Side-chain changes in a nanobody designed against Avd

The target is Avd, an accessory protein of bacterial diversity-generating retroelements. Its site consists of helical surfaces and adjoining loops, with a mix of aromatic, polar and charged side chains.

Target sequence: MEVRMDERKQSPIFARTSDFIIWLLDHTEKFPKSERFRMGKRIEDSVFSFYELLIEATRSTKRKRQLLIQADVELEKLRLYVRMSQQRRLTSLPQYRFAAGVLIEIGKLLGGWLKTVPEI

Starting nanobody: QVQLVESGGGLVQAGGSLRLSCAASGSVRDHDIMGWYRQAPGKQRELVAAIAGRTLAAYGDFVKGRFTISRGNAKNTVYLQMNSLSVEDTAVYYCAAHPAYGTPDDNEYWGQGTQVTVSS

Backbone model:
């Protein structure tokens, strides 16, 4: 019951993150070969780790808050890696502004979810 | 190679609503970024909203939930629904399109702009 209700209430963050993962994969696929397995991999690993932590949070009552805090750390890392990709000219300024804006919206959704979870 | 034509601008009273449309001619892929920027006299051009794919959207901070970007069925048309307009929203609104690819790309496409004027 609670797990299914939590998934439904948090459906927007999962949908948004899933769409963003797909967008990022298309984006990083075209990085120069030398960067695909460096900056590209960092971005990809971070967004997958973020999504996986959200999934685990839906399955755990005991560790839900801890998992969401870990997800917030991954989100911050992702923000930094995306900024670095722009600084290294792997991501154009308009692409960066879009990705950063999406990450802000995902962060708002994560923050809203965290507020529903009791402190331990 | 991509032409962008804005429509829907005009004069509107404060508190009112307006819907902008942008049609792209040429090849626009599902994950390419399309969106709206605005520029008031003497100010820098700023992001209003951008969308990639079905639901992946980003908004400028000043939007505060008043505007919604959406994409038409054909994927080459985007709409900006603007509600609760105020005088500060008066500006030229530009449609823009950017590739989603990971390589740096200076190929930005811009429309001619459409004037939105909000009277008190």
């Amino acid at each position: 019951m609670e797990v299914r209700m939590d998934e439904r209430k948090q459906s927007p963050i999962f949908a948004r993150t899933s769409d963003f993962i797909i967008w990022l994969l298309d984006h990083t696929e075209k990085f120069p070969k030398s960067e695909r397995f460096r900056m590209g991999k960092r971005i990809e690993d971070s967004v997958f780790s973020f999504y996986e932590l959200l999934i685990e949070a839906t399955r755990s009552t005991k560790r839900k808050r801890q998992l969401l805090i870990q997800a917030d750390v991954e989100l911050e890392k992702l923000r930094l890696y995306v900024r670095m990709s722009q600084q290294r000219r792997l991501t154009s300024l308009p692409q960066y502004r879009f990705a950063a804006g999406v990450l802000i919206e995902i962060g708002k959704l994560l923050g809203g979810w965290l507020k529903t979870v009791p402190e331990i | 190679q991509v032409q962008l034509v804005e429509s829907g601008g005009g004069l509107v009273q404060a508190g009112g609503s307006l819907r902008l449309s942008c049609a792209a001619s040429g090849s626009v892929r599902d994950h390419d970024i399309m969106g709206w920027y605005r520029q008031a006299p003497g100010k820098q051009r700023e992001l209003v909203a951008a969308i990639a794919g079905r639901t992946l959207a980003a908004y400028g901070d000043f939007v505060k939930g008043r505007f919604t970007i959406s994409r038409g069925n054909a994927k080459n048309t985007v709409y900006l629904q603007m509600n609760s307009l105020s005088v500060e929203d008066t500006a030229v609104y530009y449609c823009a399109a950017h590739p989603a690819y990971g390589t740096p790309d200076d190929n930005e496409y811009w429309g001619q702009g459409t004037q939105v004027t909000v009277s008190s």

Numbering runs sequentially along each chain and follows no antibody scheme. At the start, the binder's CDR1 and CDR2 loops lie against the target helices bearing Trp23 and Phe98, while CDR3 reaches target residues including His27, Arg89 and Gln95. All structures and binding effects here are computed, and only experiments could confirm them. Each round makes a change to the template, meaning the best design so far.

1. What does p.Thr103Val do in the binder's CDR3? It is predicted to boost binding. Threonine has no lasting contact with the target, whereas valine rests against Arg89 and Leu90 in a target loop. Replacing a hydroxyl with a methyl keeps the branched shape and probably suits the leucine and the arginine's hydrocarbon stem. Val103 joins the template.

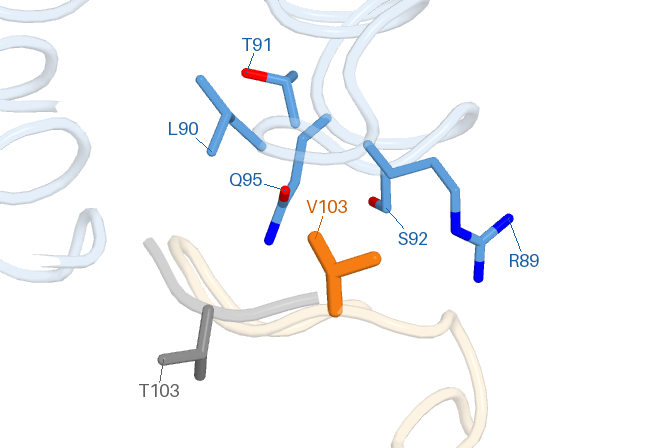
The p.Thr103Val change, with the old side chain in gray overlaid on the new pose, the new one in orange, and target residues including Arg89 and Leu90 in blue. Throughout, dashed lines are the polar contacts of just the one model drawn; a bond that most other predictions lack is treated as absent in the text.

2. How does p.Ala100Leu, also in CDR3, fare? This change is predicted to diminish binding. Alanine touches target Trp23 and makes backbone hydrogen bonds to target His27 and Gln95. Leucine extends the packing to target Asp26 and His27, and the bond to His27 gives way to one with target Lys30. The broader contact does not explain the loss, and Ala100 stays.

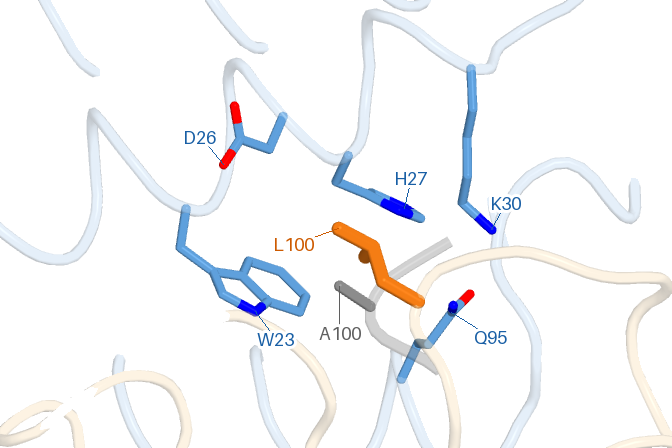
The p.Ala100Leu change beside target Trp23, Asp26, His27, Lys30 and Gln95.

3. What follows from p.Ile33Lys in CDR1? Binding is predicted to diminish sharply. Isoleucine lies against target Trp23, Gln95 and Phe98. Lysine leaves them for a salt bridge with target Asp26, close to the like charge of target Lys30. The pose shifts, and binder His31 loses its hold on target Ile22 and Trp23. The new charge pair seems a poor trade for nonpolar packing, so the template keeps Ile33.

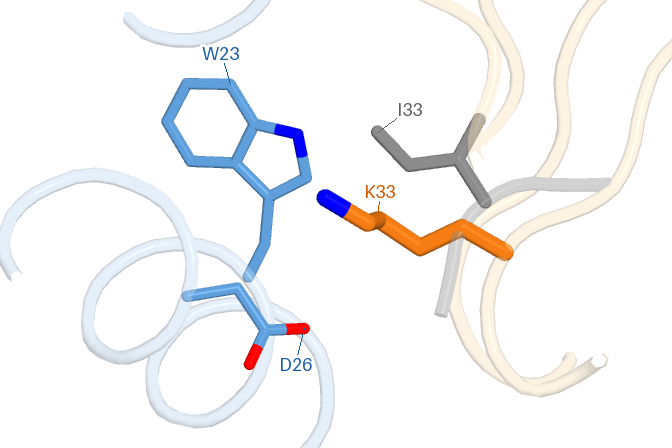
The p.Ile33Lys change near target Trp23 and Asp26, with the old binder overlaid on the new pose.

4. Where does p.His31Lys, in the same loop, leave the design? The change is predicted to boost binding. Histidine contacts target Ile22 and Trp23 and hydrogen-bonds to target Asp26, while lysine forms a salt bridge with that aspartate. Elsewhere, binder Asp61 pairs with target Lys108, and binder His98 and Asp106 gain hydrogen bonds, although some packing on target Trp23 is lost. A full positive charge beside the acid may help, as may these wider adjustments. Lys31 is carried forward.

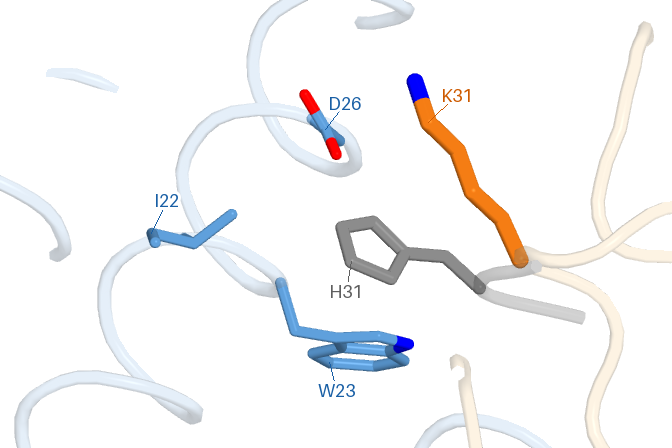
The p.His31Lys change with target Ile22, Trp23 and Asp26.

5. What is the effect of p.Glu108Ile in CDR3? It is predicted to diminish binding. Both side chains touch target Pro94, but only glutamate can form the salt bridge with target Arg97. Hydrogen bonds from binder His98 and Asp106 also disappear, while binder Pro99 and Ala100 gain backbone bonds. Losing the charge pair is a likely cost, and Glu108 is retained.

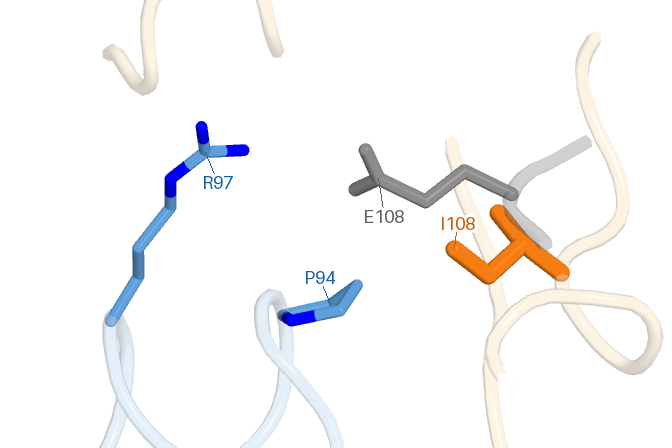
The p.Glu108Ile change next to target Pro94 and Arg97.

6. How does the design respond to p.Leu56Glu in CDR2? Predicted binding diminishes greatly. Leucine sits among target Asp19, Phe20, Trp23, Phe98 and Val102. The glutamate variant cannot be placed reliably on the target, so its contacts are unknown. A carboxylate would plausibly be unwelcome in a mostly hydrophobic patch bordered by another acid. Leu56 remains.

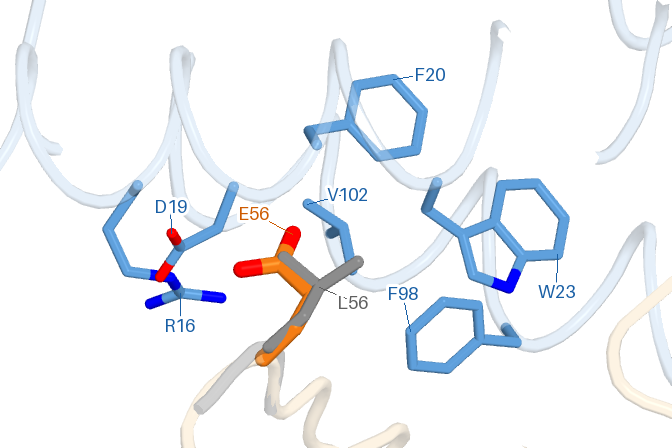
The p.Leu56Glu change among target Asp19, Phe20, Trp23, Phe98 and Val102.

7. What happens with p.Ala100Trp in CDR3? Binding is predicted to stay about the same. In this template, alanine makes a backbone hydrogen bond to target Lys30. Tryptophan instead spreads over target Trp23, Asp26, His27 and Lys30. There appears to be room for a large ring, but the extra surface brings no clear benefit, and the template is unchanged.

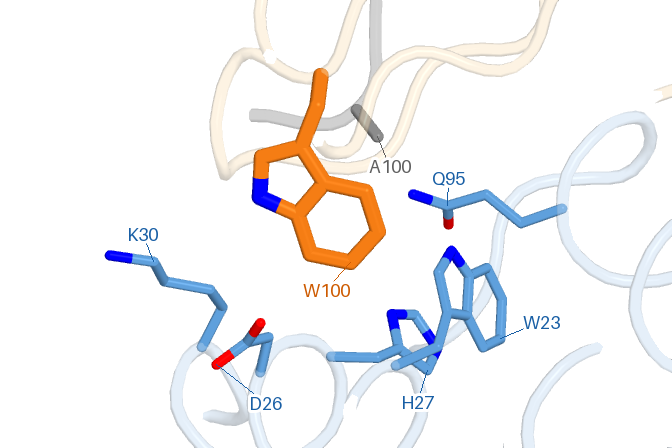
The p.Ala100Trp change alongside target Trp23, Asp26, His27 and Lys30.

8. What comes of p.Thr55Leu in CDR2? The swap is predicted to diminish binding. Threonine hydrogen-bonds to target Asp19, which leucine only grazes. A hydrocarbon side chain has no donor to offer a carboxylate, so the change probably gives up a useful bond for very little packing. Thr55 stays.

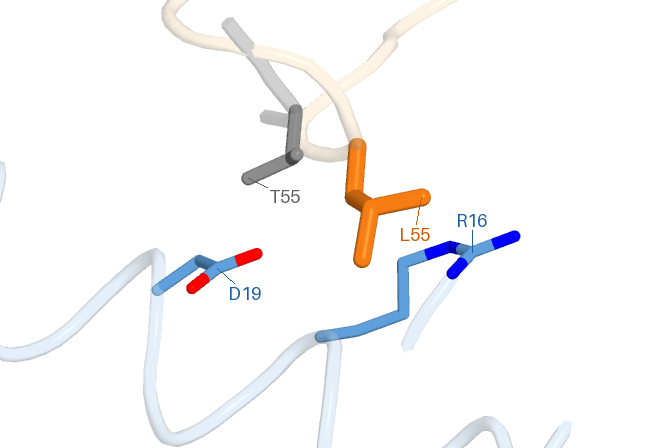
The p.Thr55Leu change near target Arg16 and Asp19.

9. How does p.Asp106Val in CDR3 compare with the template? It is predicted to diminish binding. Aspartate hydrogen-bonds to the backbone of target Leu93 and lies against that residue and target Pro94, whereas valine finds no stable partner. Binder Asp61 also loses its salt bridge and binder His98 its hydrogen bond, though CDR1 regains contact with target Trp23. This position seems to need a polar group, and Asp106 is kept.

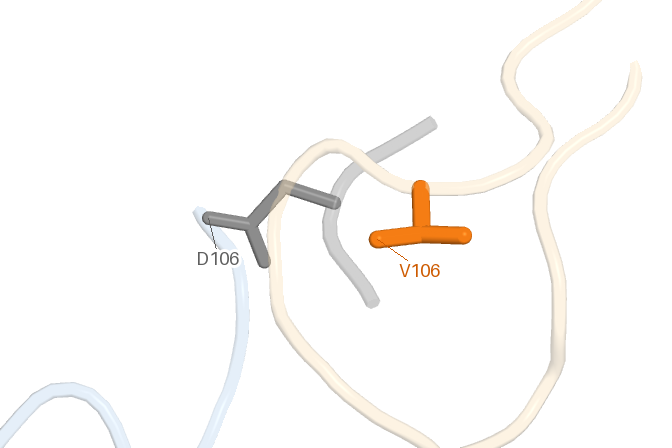
The p.Asp106Val change, with the old binder overlaid on the new pose and no target residue near enough to show.

10. What does p.Leu56Tyr do in CDR2? It is predicted to diminish binding by a wide margin. Tyrosine keeps leucine's contacts with target Asp19, Phe20, Phe98 and Val102, and reaches target Arg16, bonding to its backbone. However, contact with target Trp23 goes, as does the bond between binder Thr55 and target Asp19. The long, polar-tipped ring may fit this patch less well than leucine, which stays in the template.

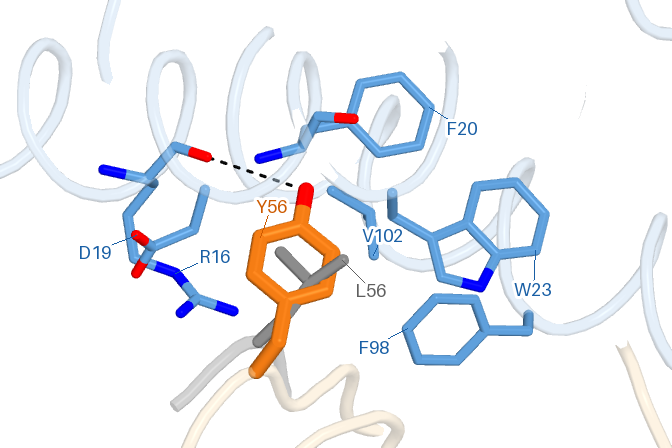
The p.Leu56Tyr change among target Arg16, Asp19, Phe20, Trp23 and Phe98.

11. How does p.Ala50Trp, also in CDR2, turn out? Binding is predicted to diminish steeply. Alanine touches target Phe98, and tryptophan adds target Arg97. Elsewhere, CDR3 gains backbone bonds to target Gln95, but binder Asp61, His98 and Pro104 lose their links to target Lys108, Ser92 and Leu90, respectively. The bulky ring probably disturbs how the rest of the binder sits. Ala50 is retained.

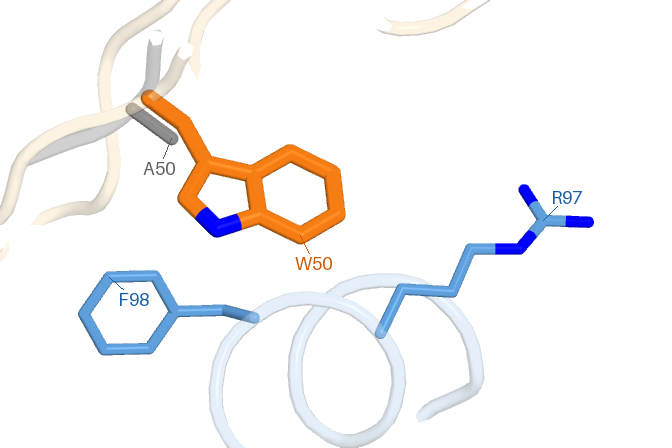
The p.Ala50Trp change beside target Arg97 and Phe98.

12. What results from p.Pro99Ser in CDR3? This change is predicted to boost binding. Proline has no consistent contact in the template, while serine makes a backbone hydrogen bond to target Gln95. The binder repositions: its Ile33 regains target Trp23, its Ala50 leaves target Phe98, and its Lys31 trades the salt bridge for contacts with target Ile22 and Trp23. Removing proline's backbone constraint may let the loop settle more comfortably. Ser99 enters the template.

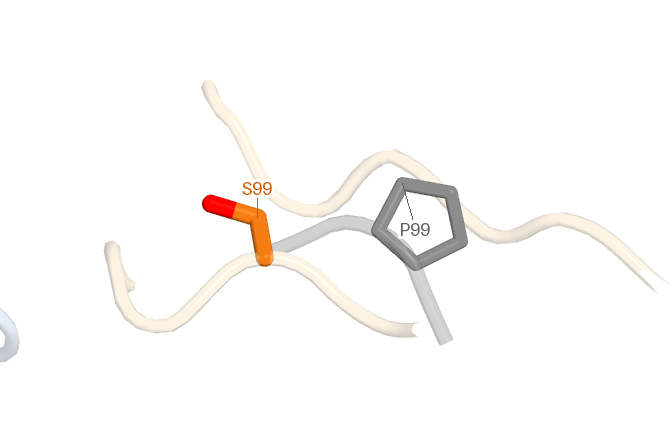
The p.Pro99Ser change, with no target residue close enough to draw.

13. What does p.Ala100Ile do next to that serine? It is predicted to diminish binding. Isoleucine preserves alanine's packing against target Trp23 and its backbone bond to target His27, and also touches target Asp26. Binder Lys31 recovers its salt bridge but leaves target Ile22. These contacts give no clear reason for the decline. Ala100 remains.

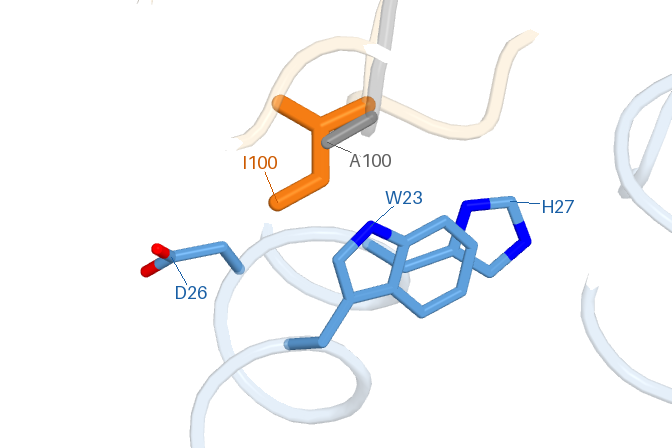
The p.Ala100Ile change with target Trp23, Asp26 and His27.

14. How does p.Ile33Met in CDR1 fare? It is predicted to diminish binding greatly. Methionine keeps isoleucine's contact with target Phe98 but loses target Trp23 and Gln95. Binder Lys31 also lets go of target Ile22 and Trp23, while binder Arg45 gains a backbone bond to target Arg97. Since both side chains are nonpolar, isoleucine's compact, branched shape probably matters too. The template keeps Ile33.

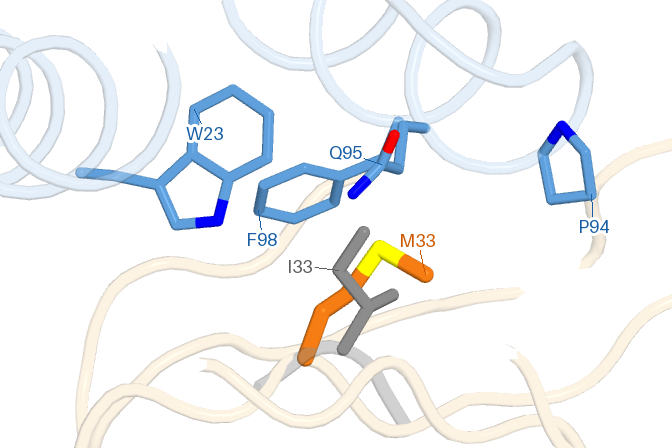
The p.Ile33Met change near target Trp23, Pro94, Gln95 and Phe98.

15. What is the effect of p.Asp106Gln in CDR3? Predicted binding is essentially unchanged. Aspartate now hydrogen-bonds to target Ser92 and touches target Gln95, whereas glutamine hydrogen-bonds to Gln95. Taken with the valine in round 9, this suggests that hydrogen bonding matters more here than negative charge. Asp106 stays.

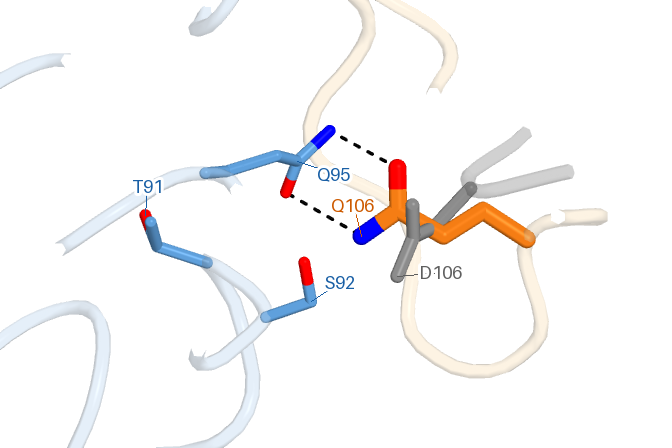
The p.Asp106Gln change beside target Thr91, Ser92 and Gln95.

16. Where does p.Ala100Tyr in CDR3 leave the design? Binding is predicted to diminish sharply. Tyrosine keeps alanine's contact with target Trp23 and adds target Asp26, but its backbone bonds to target Gln95 instead of His27. Binder Gly102 also loses its hydrogen bonds to target His27, and binder Tyr101 comes away from target Asp26. Unsettling this stretch of loop may outweigh the contacts regained by binder Lys31 and Ala50, although the neutral tryptophan result on an earlier template argues against size alone. Ala100 is kept.

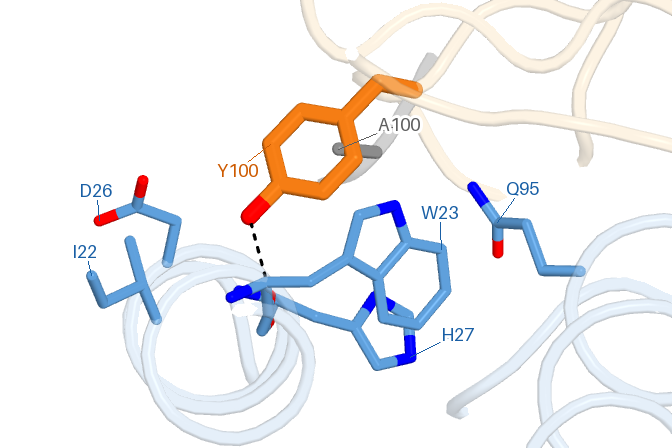
The p.Ala100Tyr change alongside target Trp23, Asp26, His27 and Gln95.

17. What happens with p.Leu56Gln in CDR2? The change is predicted to diminish binding severely. Glutamine still touches target Asp19, Phe20 and Phe98, and bonds to the backbone of that aspartate, but it loses leucine's contacts with target Trp23 and Val102. Even an uncharged polar group seems a poor substitute for hydrocarbon here. Leu56 remains.

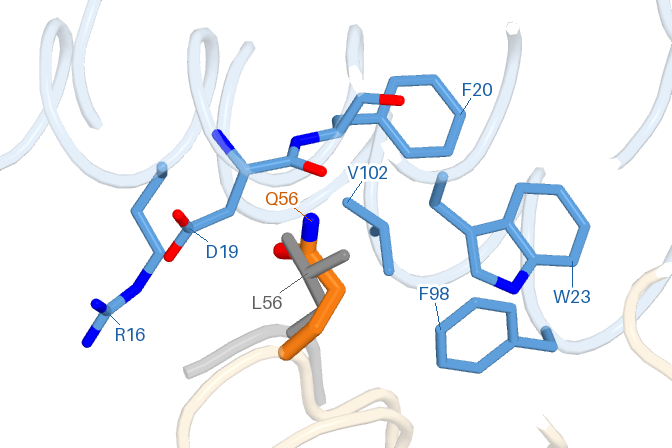
The p.Leu56Gln change among target Asp19, Phe20, Trp23, Phe98 and Val102.

The best design overall carries p.His31Lys/p.Pro99Ser/p.Thr103Val. Together, these changes are predicted to boost binding greatly over the start, and the interface is modelled with confidence.

Its sequence: QVQLVESGGGLVQAGGSLRLSCAASGSVRDKDIMGWYRQAPGKQRELVAAIAGRTLAAYGDFVKGRFTISRGNAKNTVYLQMNSLSVEDTAVYYCAAHSAYGVPDDNEYWGQGTQVTVSS

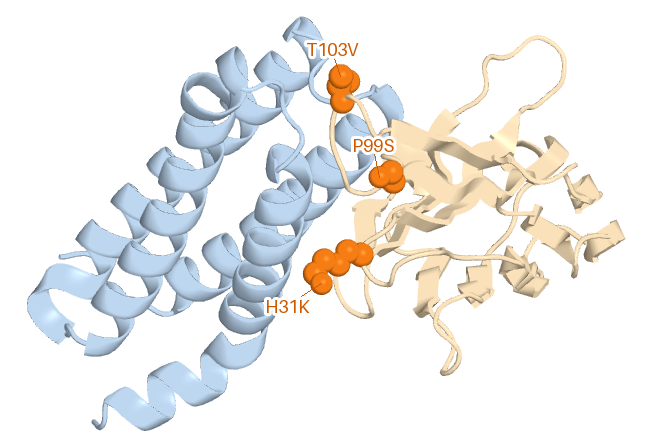
The whole final complex, with the target in pale blue, the binder in pale orange and the side chains that differ from the start as orange spheres.

Against Avd, the predictions favor branched, nonpolar side chains on the patch around target Trp23 and Phe98. Binder Ile33 and Leu56 fill this role, and every replacement tried at either position loses contact with Trp23 or lacks a reliable pose, at a large predicted cost. Nearby, binder position 50 does much better with alanine than with tryptophan. At binder position 103, a small nonpolar valine suits the target loop at Arg89 and Leu90.

Around that core, the predictions favor polar partners: binder Thr55 for target Asp19, a hydrogen-bonding side chain at binder position 106, and glutamate over isoleucine at binder position 108. Lysine is preferred to histidine at binder position 31, although in the final complex it is binder Arg29 that pairs with target Asp26. CDR3 holds target His27 and Gln95 largely through its backbone, and does best with serine at position 99, while no larger residue tried improves on its Ala100.

The changes to avoid are those that put charged, polar or differently shaped side chains into the hydrophobic core, replace polar contacts with hydrocarbon, or add bulk merely to touch more of the target.